Interviewer: The target is bacterial chloramphenicol phosphotransferase, and the binder is an 87-residue minibinder.

Target: MDVIYLNGPSSAGKTSLARALQSLLPGYYLHIGIDMLIEMMPEKANRWSAPEPCDGFTWQAVRLPTGDLGMRVRAGPYGSQIAGAFHAVVATLLSTGHRLIIDDVANGISEVQIWLDELRHYAICTVGVVCALDELIKREATRGDRKTGSAAEQFYRVHTGVNYDLMVDTTHHTATQCANKVVEHIKHLPLV

Starting binder: SLPMIELYQASNRIRERLLEQAAAGNDGEDDGAADDPEINAMLAPFDAEDRAYARQGVENLREEHPDDPAVRRAVRRELRRLARLDQ

The predicted pose of the binder on its target:
Amino acid sequence: MDVIYLNGPSSAGKTSLARALQSLLPGYYLHIGIDMLIEMMPEKANRWSAPEPCDGFTWQAVRLPTGDLGMRVRAGPYGSQIAGAFHAVVATLLSTGHRLIIDDVANGISEVQIWLDELRHYAICTVGVVCALDELIKREATRGDRKTGSAAEQFYRVHTGVNYDLMVDTTHHTATQCANKVVEHIKHLPLV
Amino acid sequence: SLPMIELYQASNRIRERLLEQAAAGNDGEDDGAADDPEINAMLAPFDAEDRAYARQGVENLREEHPDDPAVRRAVRRELRRLARLDQ
């Protein structure tokens, strides 16, 4: 298995799942996510505290399907270049022989399909990391680095239309239990 | 509400069913026409939260197929059905 692709909301527990997978999988897997590239950005490019148009990233208010207010990350031109750099870094790491756990917050099938097309020459396992809305909201509040309504917006958006190889539920299962499910699925694949 | 994995799988199947209707030309605007029996079966156990999730998935088909009037009509009809179930 060359790539384990994790997709789900920011507060769904993908980091803990990636760490558990690194411990359980044979050999060595690098963990990479878009947040790591965002951390590289100069602070002046972004508007996290007071949402307003910028070259990097900011928050944008959106209407949830419930009618409530949600918050979505909005990219300016530099933010879009950083999003593209994430894909380029992944491609480079794979082309140099590394195995990856990709940690993503995708725009449903529209973005997941881009990954599948780009990575078509690698053995990939796609994992949907699902978590109940009320639990995501609680975890978001504990983190303190997200706008209220971000978890709810991602809950309704990130899995839309995606047919994963498997899904794991972090609401009712530990990171280790979810990681064991992924490892068991990989063992039954026809790959050597 | 449904277990989350079942909700996600049913929501994706509803989207696929609407795309099948659009491709077959069975996407008419007749509000009095019989609803799709497969979608009926999938929606039967949905509560209001489940329907809100499914509605977002159906609305997203417009952005995914911006130049397809048959998809737009199928989406509009299904959104009307979902709105009726919330009354």

Where do they meet?

Designer: The binder's first and third helices cover a patch including target Val130 and Met167 on strands, Phe155 and Tyr156 on a helix, and the loop from Thr160 to Asn163. All structures and binding changes here are computed predictions, not observations.

Interviewer: Binder Tyr53, in helix 3, rests against target Phe155 and Tyr156. Does tyrosine 53 to phenylalanine reduce affinity?

Designer: No, predicted affinity seems steady. Both contacts persist, and binder Asn60 gains a hydrogen bond to target Thr160. The hydroxyl looks dispensable. The template, meaning the best design so far, stays unchanged.

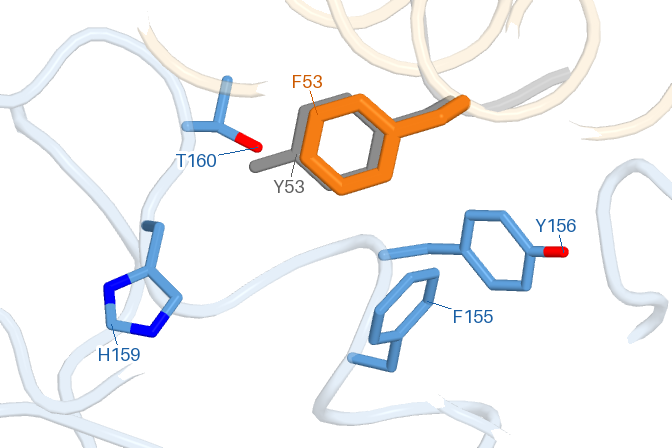
Tyrosine 53 to phenylalanine, with the old side chain gray, the new one orange, and target residues including Phe155 and Tyr156 blue. Here and below, any dashes link polar atoms that lie close in one sampled model; only those that persist from model to model count as bonds in the text.

Interviewer: In helix 1, binder Asn12 hydrogen-bonds to the backbone of target Gly161 and Val162. In helix 3, Ala52 grazes target Pro65 and Tyr156. How would you classify asparagine 12 to valine with alanine 52 to tyrosine?

Designer: Strongly affinity-reducing in the prediction, with no reliable placement. Valine's side chain cannot hydrogen-bond and tyrosine may crowd the site, so either could be responsible.

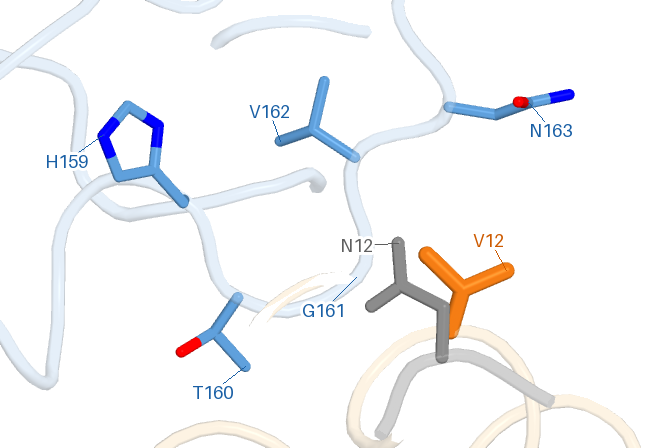
Asparagine 12 to valine beside target Gly161 and Val162.

Interviewer: Binder Gln9 lies against target Met167, and binder Arg55 hydrogen-bonds to the backbone of target Pro65. What do glutamine 9 to methionine and arginine 55 to methionine do to the complex?

Designer: They are predicted to weaken it greatly. Both remove polar groups, but the binding geometry is too uncertain to explain the loss.

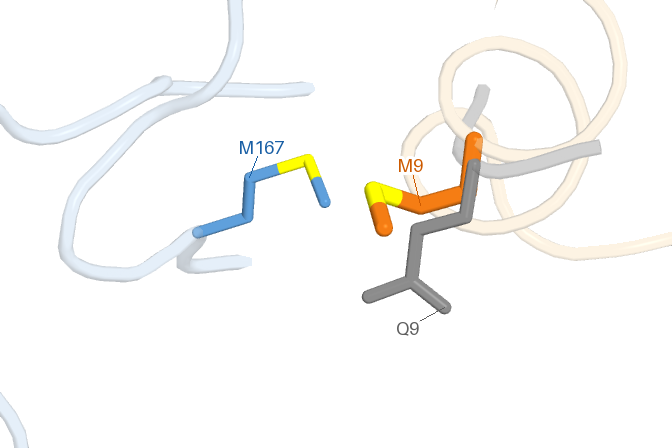
Glutamine 9 to methionine near target Met167, overlaid on the template's pose.

Interviewer: What is the net effect of arginine 55 to alanine alone?

Designer: No net effect on computed binding. Ala55 has no lasting contact, while binder Asn60 gains a hydrogen bond to target Thr160. The arginine's bond seems expendable here, though the template keeps it.

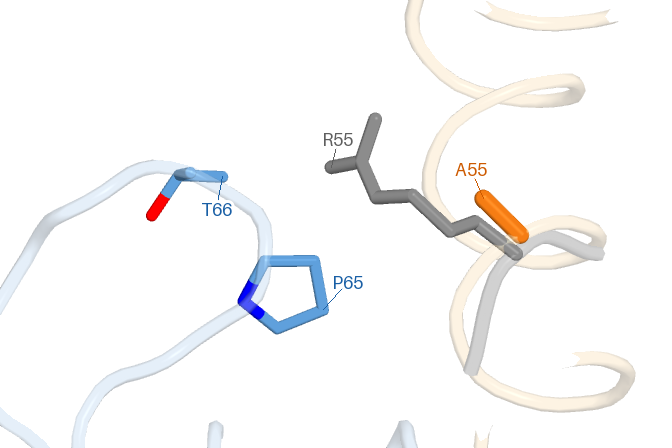
Arginine 55 to alanine beside target Pro65 and Thr66.

Interviewer: Binder Glu16 and Gly57 brush target Asn163 and Thr160, respectively. Might glutamate 16 to histidine with glycine 57 to histidine make a weaker binder?

Designer: Yes, a far weaker one is predicted, with no dependable pose. Perhaps a ring cannot fit where glycine sits, but neither substitution is isolated.

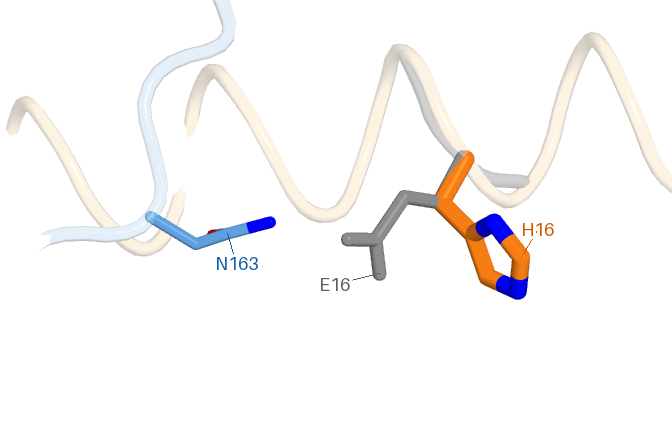
Glutamate 16 to histidine near target Asn163, overlaid on the template's pose.

Interviewer: Binder Met4 nestles among target Val130, Cys131, Ala132 and Phe155. Binder Ile5 meets target Met167, and binder Glu64 skims target Ile109 and Ser110. Do methionine 4 to phenylalanine, isoleucine 5 to threonine and glutamate 64 to phenylalanine reduce affinity?

Designer: Yes, predicted affinity falls sharply, and placement becomes uncertain. Disturbed hydrophobic packing is one possible cause, and the lost charge another.

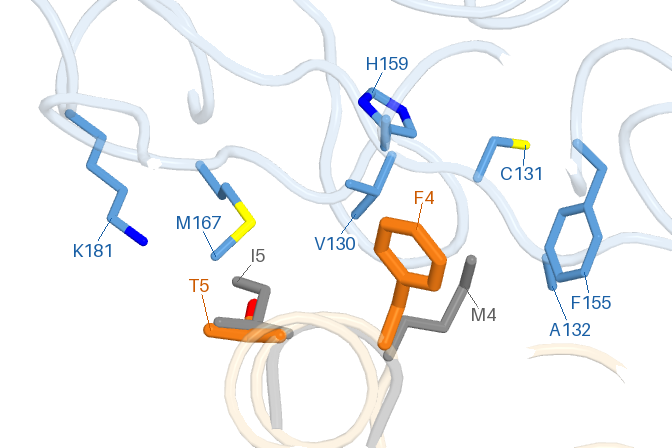
Methionine 4 to phenylalanine and isoleucine 5 to threonine near target Phe155 and Met167, overlaid on the template's pose.

Interviewer: How would you classify glutamate 64 to histidine alone?

Designer: Strongly affinity-reducing, as modelled, with no trustworthy pose. Glutamate's charge or its support of the helix may matter; its faint contacts don't explain this.

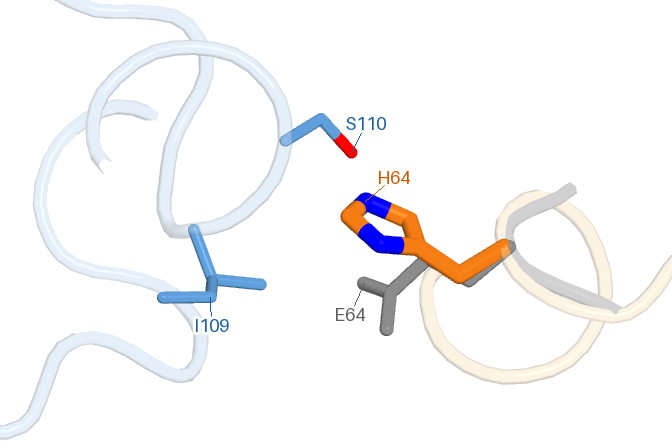
Glutamate 64 to histidine near target Ile109 and Ser110, overlaid on the template's pose.

Interviewer: Back at the binder residue that bonds to the target loop, what does asparagine 12 to aspartate do to the complex?

Designer: It weakens it severely in the prediction, leaving no clear placement. Aspartate is similar in shape but charged, and lacks the amide's hydrogen-bond donor, which the target backbone probably needs.

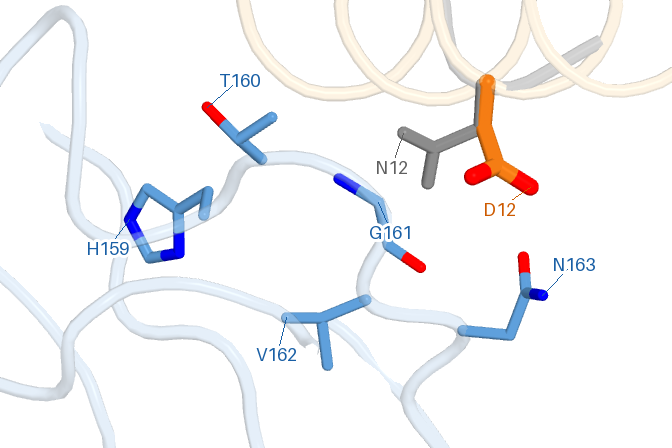
Asparagine 12 to aspartate near target Gly161 and Val162, overlaid on the template's pose.

Interviewer: Binder Asn60, in helix 3, presses against target Thr160. What is the net effect of asparagine 60 to serine?

Designer: A net gain in predicted binding, so this becomes the template. Serine only grazes Thr160. A smaller polar side chain may let the helix settle more comfortably against the loop.

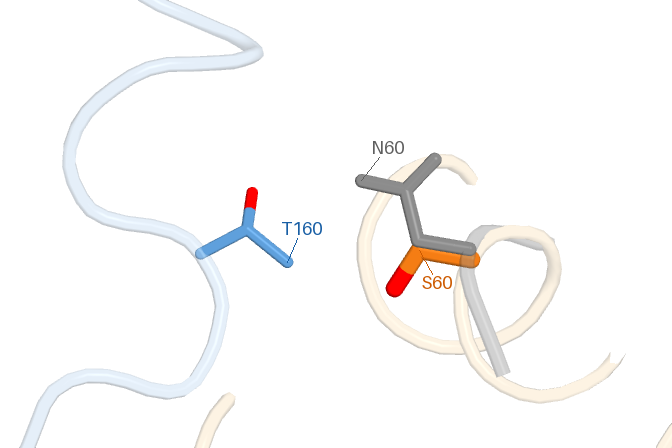
Asparagine 60 to serine beside target Thr160.

Interviewer: Binder Ala52 skims target Pro65, Thr66 and Tyr156, and binder Arg55 still bonds to that proline. Might alanine 52 to serine with arginine 55 to alanine weaken binding?

Designer: Yes, weaker binding is expected. Ser52 keeps those light contacts, while Ala55 loses the bond. Since Ala55 is tolerated in the earlier trial, I suspect serine's poorer helix preference or the combination, though the template now differs.

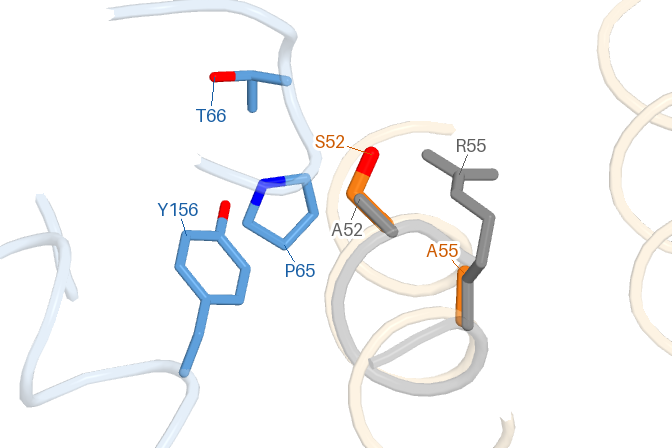
Alanine 52 to serine and arginine 55 to alanine beside target Pro65, Thr66 and Tyr156.

Interviewer: Binder Gln9 meets target Met167, binder Arg15 leans on target Thr160 and Gly161, and binder Gly57 grazes that threonine. Do glutamine 9 to valine, arginine 15 to serine and glycine 57 to asparagine reduce affinity?

Designer: Yes, computed affinity drops steeply, with no convincing pose. Serine may be too short to reach the loop, but any of the three could contribute.

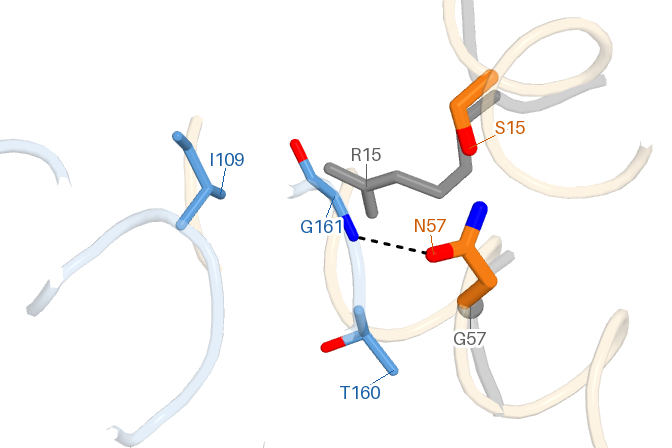
Arginine 15 to serine and glycine 57 to asparagine beside target Thr160 and Gly161.

Interviewer: Binder Tyr8 contacts target Val130, His159 and Met167, and binder Gln56 contacts target Pro65 and Tyr156. Binder Ile39, in helix 2, has no stable target partner. How would you classify tyrosine 8 to isoleucine, isoleucine 39 to aspartate and glutamine 56 to methionine together?

Designer: Affinity-enhancing in the prediction, and all three enter the template. Ile8 and Met56 keep the old partners, and Met56 adds target Arg157. Binder Ile5 and Ala52 gain packing against target Val130 and Pro65, respectively, while binder Met4 loses target Ala132. Better hydrophobic fit is plausible, but no single substitution can take credit.

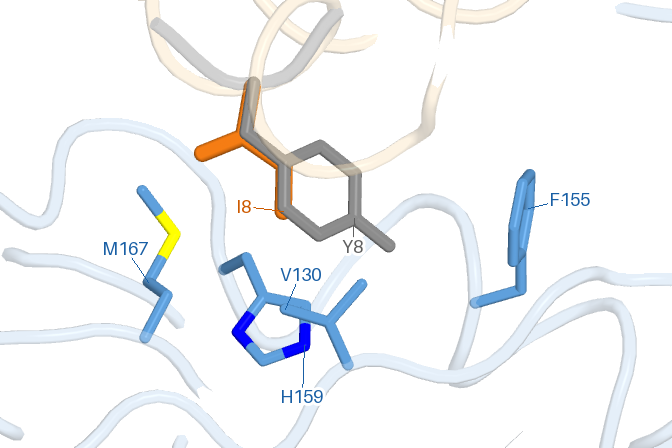
Tyrosine 8 to isoleucine beside target Val130, His159 and Met167.

Interviewer: Binder Asn12 holds the target loop's backbone. Binder Gly57 and Glu64 both brush target Thr160, the latter also target Ile109 and Ser110. What do asparagine 12 to histidine, glycine 57 to tyrosine and glutamate 64 to methionine do to the complex?

Designer: They are expected to weaken it greatly, and no reliable arrangement emerges. Rings may crowd the loop, and positions 12 and 64 each already look sensitive alone.

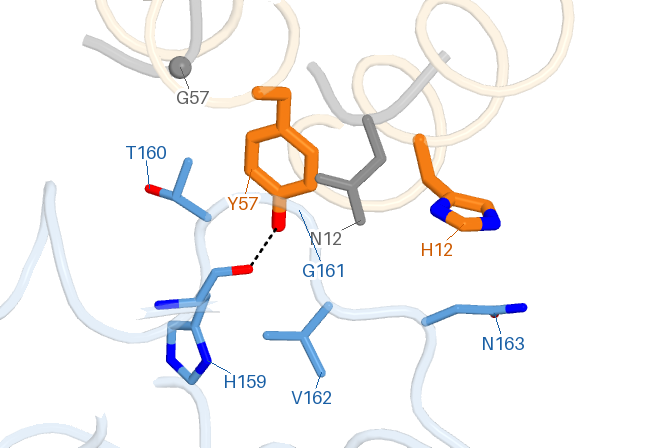
Asparagine 12 to histidine and glycine 57 to tyrosine beside target Thr160, Gly161 and Val162.

Interviewer: Binder Ile8 sits against target Val130, His159 and Met167, while binder Asp39 has no lasting target contact. What is the net effect of isoleucine 8 to valine with aspartate 39 to isoleucine?

Designer: A net gain in modelled binding, giving a new template. Val8 keeps target His159 and Met167, but it and binder Ile5 lose target Val130. Binder Met4 regains target Ala132. Valine may seat helix 1 better, or restoring Ile39 may stabilize the binder's fold.

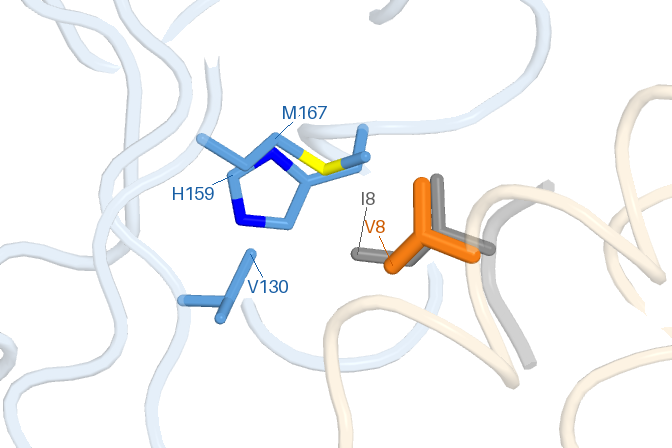
Isoleucine 8 to valine beside target Val130, His159 and Met167.

Interviewer: Binder Met4 now touches target Val130, Ala132 and Phe155, while binder Gln9 and Asn12 still meet target Met167 and the loop. Might methionine 4 to arginine, glutamine 9 to valine and asparagine 12 to aspartate make a weaker binder?

Designer: Yes, much weaker by prediction, with no settled pose. Asp12 could suffice, given its earlier trial, and arginine brings charge into a hydrophobic patch.

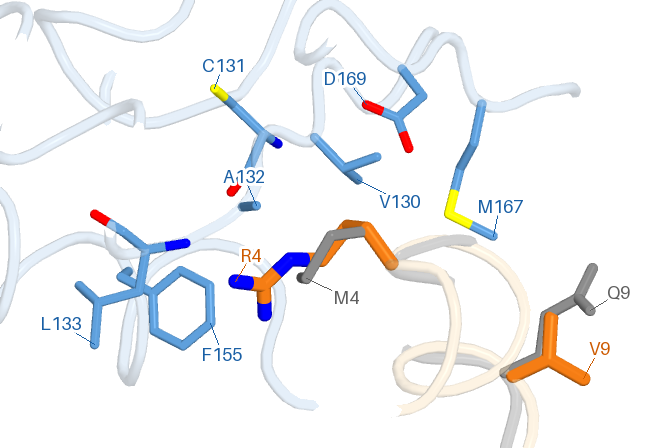
Methionine 4 to arginine and glutamine 9 to valine near target Phe155 and Met167, overlaid on the template's pose.

Interviewer: With those same template contacts, and binder Ala52 skimming target Pro65, Thr66 and Tyr156, do methionine 4 to phenylalanine, asparagine 12 to leucine and alanine 52 to tryptophan reduce affinity?

Designer: Yes, predicted affinity decreases greatly, and the geometry is unresolved. Leucine cannot replace the amide's hydrogen bonds, and the rings may be too bulky.

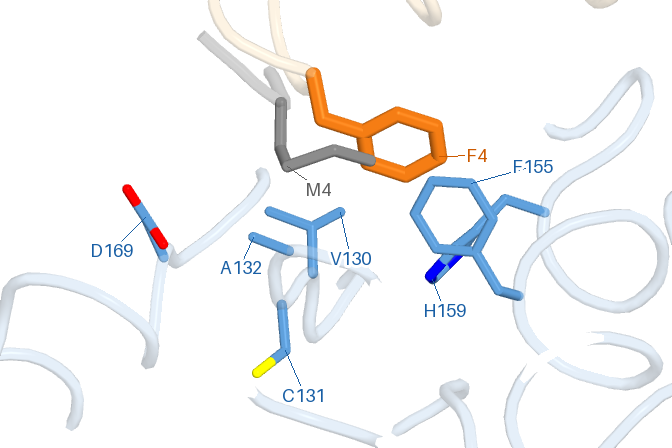
Methionine 4 to phenylalanine beside target Val130, Ala132 and Phe155.

Interviewer: Which design ranks best overall?

Designer: The one combining tyrosine 8 to valine, glutamine 56 to methionine and asparagine 60 to serine. Its predicted binding is far better than the start's, and its interface is confidently modelled.

Its sequence: SLPMIELVQASNRIRERLLEQAAAGNDGEDDGAADDPEINAMLAPFDAEDRAYARMGVESLREEHPDDPAVRRAVRRELRRLARLDQ

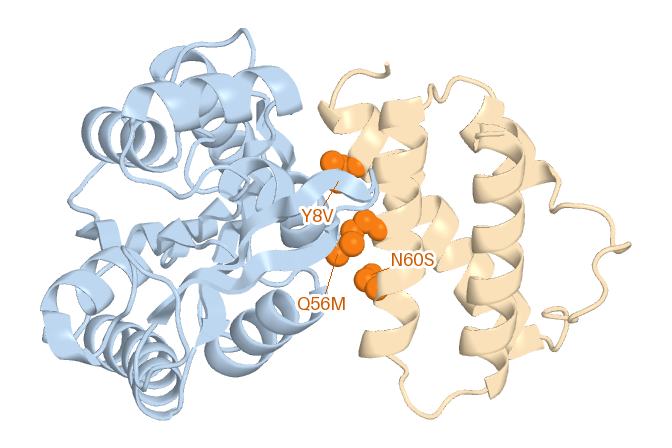
The final complex, with the target pale blue, the binder pale orange, and side chains that differ from the start as orange spheres.

Interviewer: What does this target want from a binder?

Designer: The predictions favor two hydrophobic patches and a polar anchor. On helix 1, binder Met4, Ile5 and a compact Val8, alongside Gln9, cover the surface around target Val130, Phe155 and Met167. On helix 3, an aromatic ring at 53 and a flexible methionine at 56 meet target Tyr156. Binder Asn12 offers a neutral amide to the backbone of target Gly161 and Val162, with binder Arg15 against the same loop.

They also favor a small serine at binder position 60 and keeping Glu64. They disfavor replacing Asn12 and, on evidence from combined substitutions only, adding bulk at 52 or 57 or putting a ring or charge at 4.